User: The target is the tetracycline repressor TetR C-terminal domain-containing protein from Streptomycetaceae.

Target sequence: MHRRMTAGPLPADPPGAWQQQLTAFCRTLRTELLRHRDGAKVYGGARFTGTGYAASLEGHLRVMTEAGFTLAQAPRVGGTAYAYTMGFVSEEQGVRPMRDERREGYDIEEWAARLAAHPLAAAAGPEVFTDYDQQVEEGLRMIVAGAEAVYGGPS

Starting minibinder: SNPYKRPLLTISAILKLDPILKKMVDKNGLDKVYAAIIIDKADNDKVKTLYSDSEKELKKMVKEFKKEKGESNVKIVNEIEISKETLSYLQ

Expert: Every structure and binding outcome here is computed rather than measured.

User: Is swapping binder tyrosine 4 to phenylalanine, glutamate 55 to arginine and asparagine 78 to tyrosine a downgrade from the start?

Expert: Yes, a predicted downgrade, so the start remains the current lead. Originally, Tyr4 rests against target Phe25, Asn78 meets target Phe48, and Glu55 grazes target Thr49. The mutant cannot be placed reliably, leaving the responsible swap unknown.

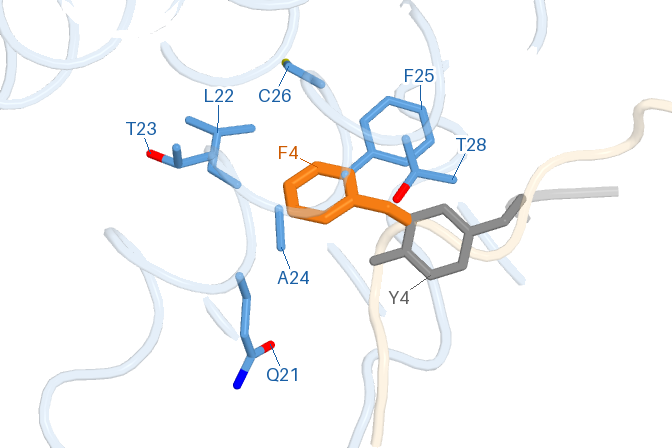
Tyrosine 4 to phenylalanine, overlaid on the earlier pose, with the old side chain gray, the new one orange and target residues, including Phe25, blue. Only one of the repeated predictions is pictured each time, with dashes for its possible hydrogen bonds; a bond that most other predictions lack is treated as absent in the text.

User: What are proline 3 to glutamine and isoleucine 80 to asparagine likely to do to binding?

Expert: Likely diminish it greatly, by prediction. Binder Pro3 only brushes target Ser56, but Ile80 sits against target Ala46 and Phe48. Polar asparagine may suit that greasy patch poorly, though there is no trustworthy model of this complex.

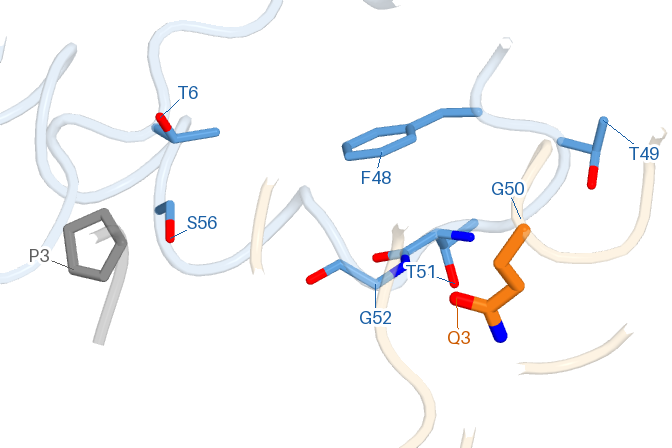
Proline 3 to glutamine, overlaid on the earlier pose near target Gly52 and Ser56.

User: True or false: tyrosine 4 to leucine, arginine 6 to glutamate and isoleucine 80 to tryptophan would cost some binding.

Expert: False; predicted binding is retained, in a shifted pose. Binder Leu4 still meets target Phe25, Glu6 skims target Ser56, and Trp80 keeps target Phe48 while losing Ala46. Positions 4 and 80 seem to accept other hydrophobic residues. Ties like this are not carried forward.

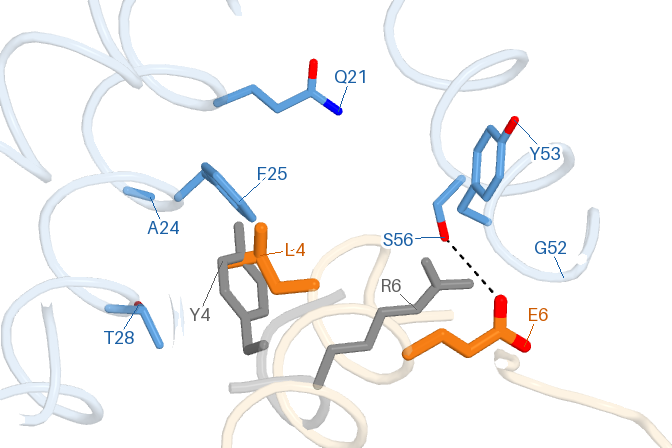
Tyrosine 4 to leucine and arginine 6 to glutamate, near target Phe25 and Ser56.

User: Should arginine 6 to lysine with glutamate 81 to leucine be considered a downgrade?

Expert: No, essentially a lateral move in the predictions. Binder Lys6 stays peripheral. On the third strand, Leu81 gives up a salt bridge and packing with target Arg47 but keeps their backbone hydrogen bond, suggesting the charge pair is dispensable.

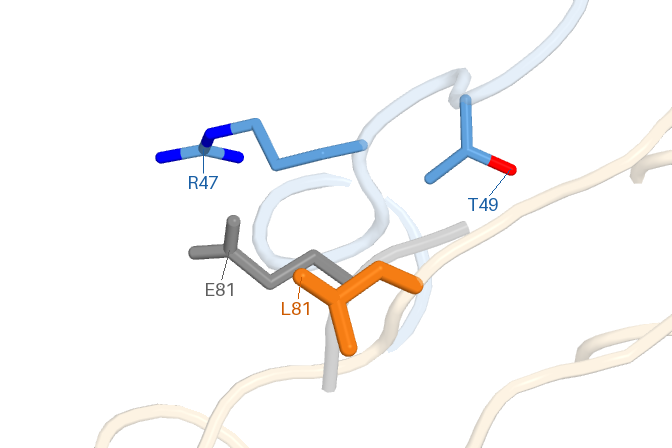
Glutamate 81 to leucine, beside target Arg47 and Thr49.

User: How are serine 1 to glycine and arginine 6 to proline likely to affect binding?

Expert: Little change is predicted. Binder position 1 has no lasting target contact either way, and Pro6, like the arginine, only grazes target Ser56.

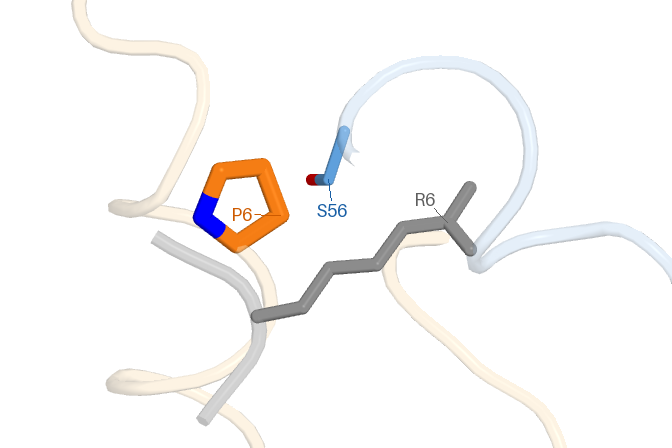
Arginine 6 to proline near target Ser56, with the old binder overlaid on the new pose.

User: True or false: arginine 6 to proline alone would cost binding.

Expert: False; modelled binding holds, although the pose moves. This position, early in the binder's first helix, still just skims target Ser56, so its side chain probably contributes little.

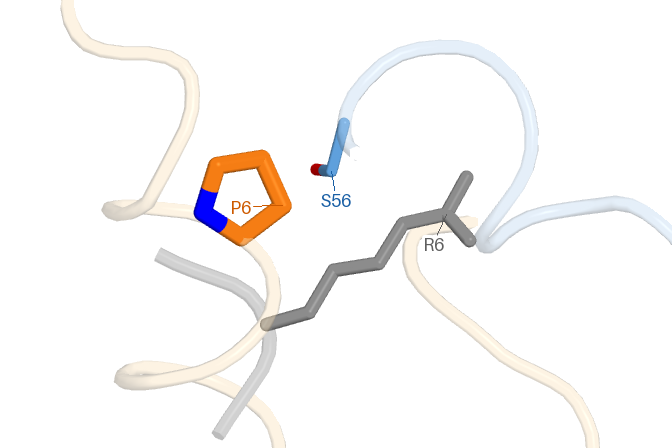
Arginine 6 to proline beside target Ser56, with the earlier binder superimposed on the new pose.

User: Is the mutant with leucine 8 to glycine, glutamate 79 to aspartate and tyrosine 89 to glutamine a downgrade?

Expert: No, it is predicted to be about level. As the binder shifts, Gly8 gains a backbone hydrogen bond to target Glu32. Asp79 preserves the backbone bonds to target Thr49, while Gln89 keeps target Lys41 but loses Asp38. Gains and losses may cancel.

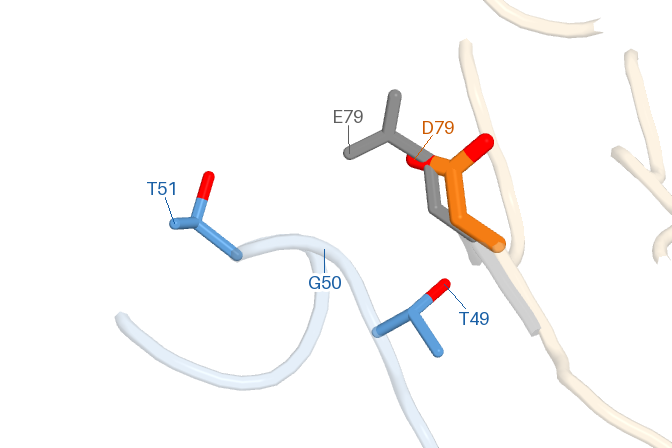
Glutamate 79 to aspartate, beside target Thr49 and Gly50.

User: What are threonine 10 to serine, isoleucine 14 to aspartate and glutamate 79 to tyrosine likely to do?

Expert: Diminish predicted binding. Beforehand, binder Thr10 lightly touches target Tyr43, Ile14 borders target Val42 and Ala46, and Glu79 pairs with target Thr49. A charge at 14 may be unwelcome beside that nonpolar surface, but the mutant yields no dependable pose to check.

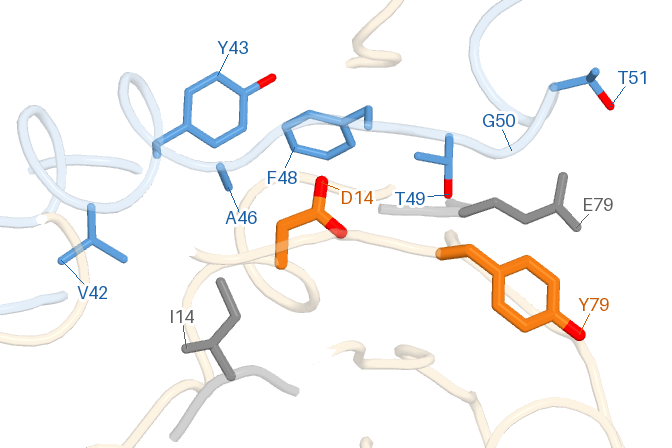
Glutamate 79 to tyrosine and isoleucine 14 to aspartate, with target Val42, Ala46 and Thr49.

User: True or false: lysine 59 to glutamine would cost binding.

Expert: False; binding is expected to hold. Lys59, on the binder's second helix, only brushes target Thr49, and glutamine loses that apparently unimportant contact.

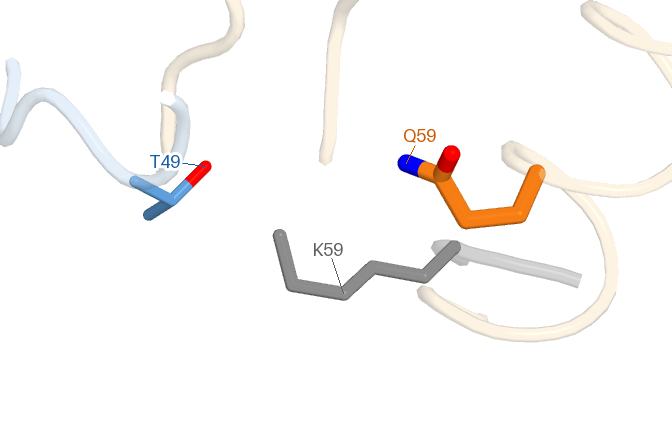
Lysine 59 to glutamine, near target Thr49.

User: Should isoleucine 11 to valine count as a downgrade?

Expert: No, a large predicted upgrade, and it becomes the current lead. On the first helix, Ile11 lies against target Tyr43. Val11 keeps that contact and adds target Leu29, while binder Pro3 gains target His60. Being one carbon smaller may let valine seat the helix more snugly.

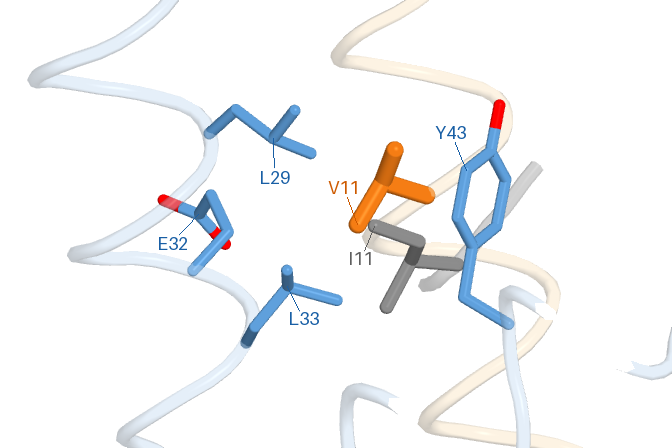
Isoleucine 11 to valine near target Leu29 and Tyr43, with the old binder overlaid on the new pose.

User: What are arginine 6 to glutamine, isoleucine 14 to leucine and glutamate 79 to arginine likely to do to this lead?

Expert: Weaken its predicted binding. Binder Gln6 stays marginal, and Leu14 retains target Tyr43. Arg79 keeps its backbone bond to target Thr49 but loses Gly50, and in the shifted pose binder Asn78 loses a hydrogen bond to the backbone of target Tyr53. The disturbed strand may be responsible.

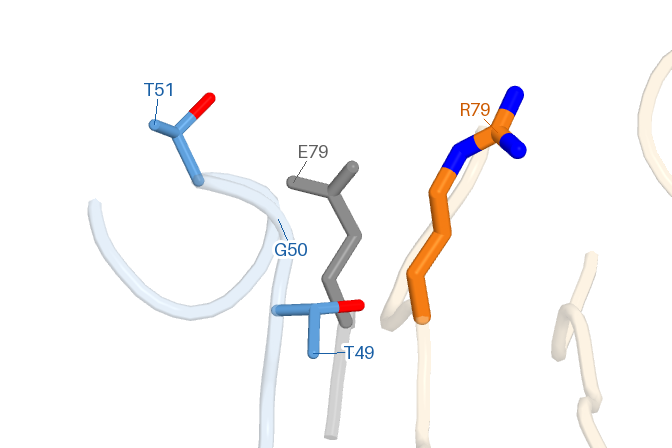
Glutamate 79 to arginine, beside target Thr49 and Gly50.

User: True or false: tyrosine 4 to phenylalanine, glutamate 79 to asparagine and leucine 90 to arginine would cost binding.

Expert: True, the predicted loss is large. Binder Phe4 keeps its packing but lacks the hydroxyl that bonds to target His60 in the current lead. Arg90 abandons leucine's hydrophobic contact with target Val42, while Asn79 preserves the existing contacts. Either lost interaction could matter.

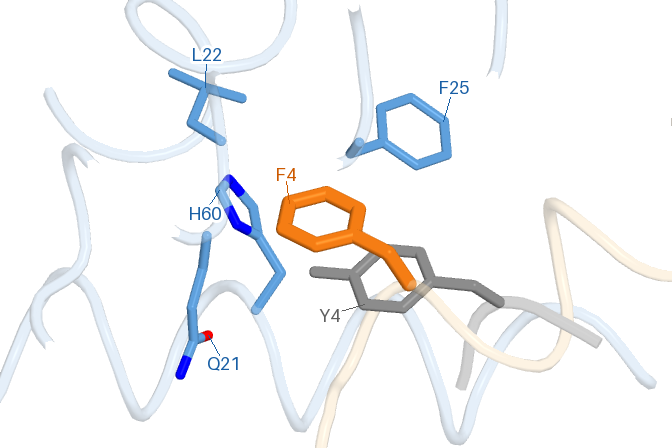
Tyrosine 4 to phenylalanine, among target Gln21, Leu22, Phe25 and His60.

User: Is combining arginine 6 to glutamate, leucine 8 to phenylalanine and isoleucine 39 to leucine a downgrade?

Expert: No, a predicted upgrade, and all three swaps join the current lead. Binder Phe8 keeps leucine's contacts with target Phe25, Thr28 and Leu29 and adds Glu32. Binder Glu6 hardly reaches the target, and Leu39 has no stable contact. The broader ring is a plausible cause, though it is never tested alone.

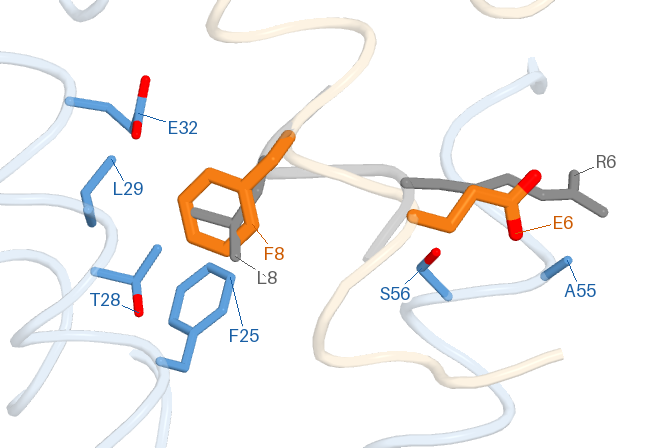
Leucine 8 to phenylalanine and arginine 6 to glutamate, with target Phe25, Thr28, Leu29, Glu32 and Ser56.

User: What is the likely effect of leucine 15 to threonine, valine 77 to histidine and tyrosine 89 to glutamine?

Expert: Much weaker predicted binding. Binder Leu15 nestles among target Leu33, His36, Gly39 and Val42, whereas small, polar threonine keeps only His36, adding a hydrogen bond. The pose shifts, binder His77 remains peripheral, and Gln89 scarcely reaches target Asp38 and Lys41. Lost packing at 15 and 89 probably contributes.

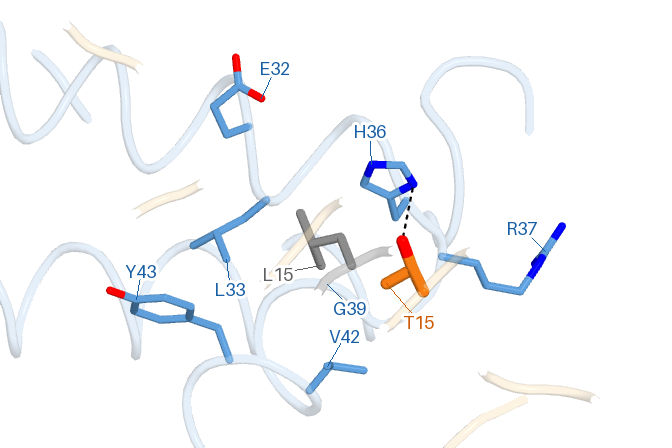
Leucine 15 to threonine, among target Leu33, His36, Gly39 and Val42.

User: True or false: glutamine 91 to tryptophan would cost binding.

Expert: True, predicted binding falls sharply. The binder's terminal Gln91 lies against target Arg37, while tryptophan finds no steady partner. Binder Val11 also loses target Leu29, and Ile14 loses target Ala46, so the bulky ring may unsettle the wider interface.

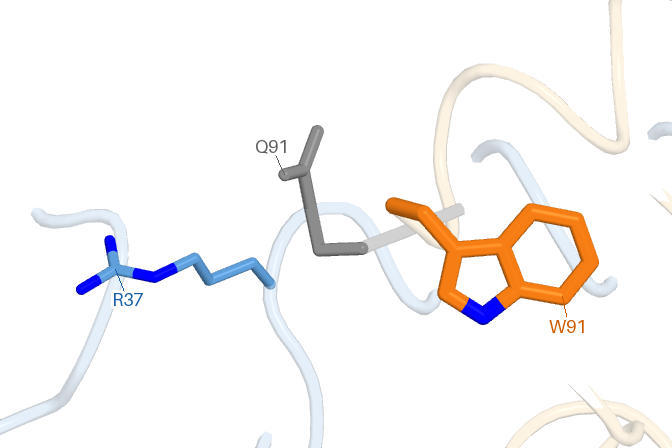
Glutamine 91 to tryptophan, near target Arg37.

User: Would glutamate 55 to methionine, glutamate 79 to tyrosine and tyrosine 89 to glutamine be a downgrade?

Expert: Yes, a large predicted one. Binder Met55 still grazes target Thr49, and Tyr79 keeps the backbone bonds to it. Gln89 loses the packing against target Asp38 and Lys41, and binder Val11 loses target Leu29. Glutamine 89 is tolerated in an earlier mutant, so these contacts do not clearly identify a cause.

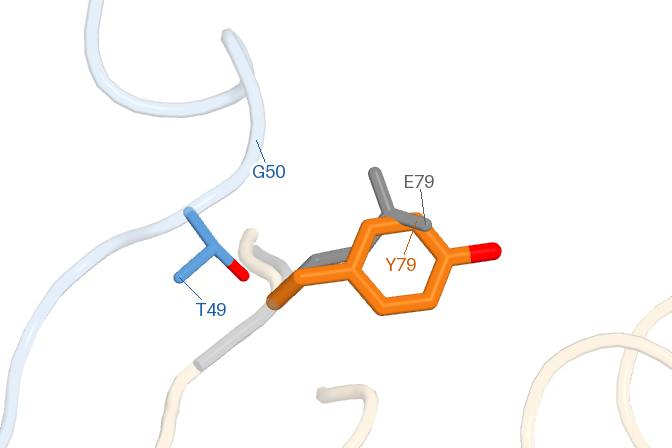
Glutamate 79 to tyrosine, beside target Thr49 and Gly50.

User: What are aspartate 18 to alanine and leucine 90 to valine likely to do?

Expert: Enhance predicted binding, and both enter the current lead. Binder Ala18 brushes target Val42, where aspartate has no steady contact, and Val90 keeps leucine's packing there. Removing a charge near this hydrophobic spot may help, but the swaps are not separated. Elsewhere, binder Asn2 and Leu9 gain target Pro14 and Leu10 respectively, while binder Phe8 loses target Phe25 and Leu29.

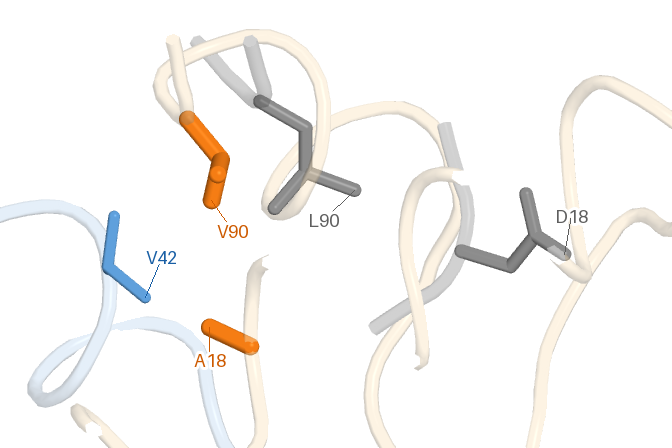
Leucine 90 to valine and aspartate 18 to alanine, around target Val42.

User: True or false: phenylalanine 8 to proline with glutamate 79 to phenylalanine would cost binding.

Expert: True, a loss is predicted. Binder Pro8 keeps target Thr28 but trades Pro11 and Glu32 for Phe25, and proline may strain the helix here. Phe79 retains the backbone bonds to target Thr49 but loses Gly50. Either swap could be responsible.

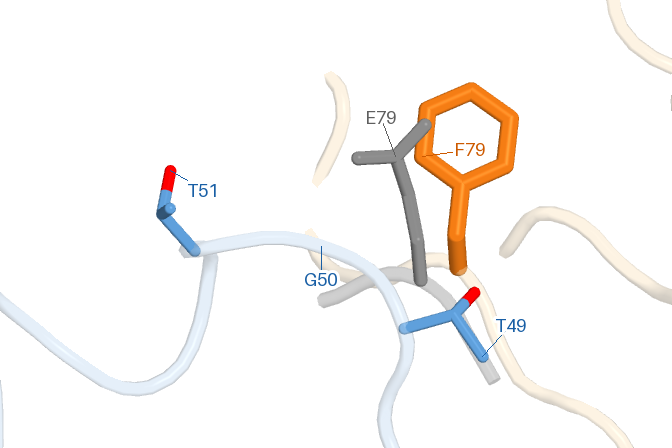
Glutamate 79 to phenylalanine, beside target Thr49 and Gly50.

User: Which design is best overall?

Expert: The current lead, carrying Glu6, Phe8, Val11, Ala18, Leu39 and Val90. It is predicted to bind far better than the start, with a confidently modelled interface.

Final sequence: SNPYKEPFLTVSAILKLAPILKKMVDKNGLDKVYAAIILDKADNDKVKTLYSDSEKELKKMVKEFKKEKGESNVKIVNEIEISKETLSYVQ

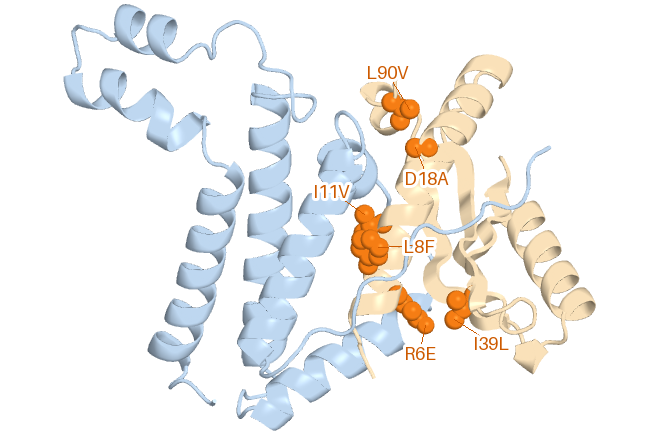
The final complex, with the target pale blue, the binder pale orange and side chains differing from the start as orange spheres.

User: What does this target want from a binder?

Expert: The predictions favor a closely fitted, largely hydrophobic first helix. Valine at 11, against target Leu29 and Tyr43, is the only gain traced to a single swap. Combined swaps suggest leucine at 15 for the hollow around target Leu33 and Val42, phenylalanine at 8 beside target Thr28 and Glu32, and tyrosine at 4 for target Phe25 and His60.

They also favor backbone pairing of binder positions 79 and 81 with target Thr49 and Arg47, and a hydrophobic residue at 80 against target Phe48. At the binder's end, Tyr89, a nonpolar residue at 90 and Gln91 cover target Lys41, Val42 and Arg37. Binder positions 6 and 59 appear permissive.

The clearest swap to avoid is tryptophan at 91. With less certainty, the predictions disfavor polar or charged residues at 14, 15, 80 and 90, proline at 8, and nonacidic residues at 79, all seen only alongside other swaps.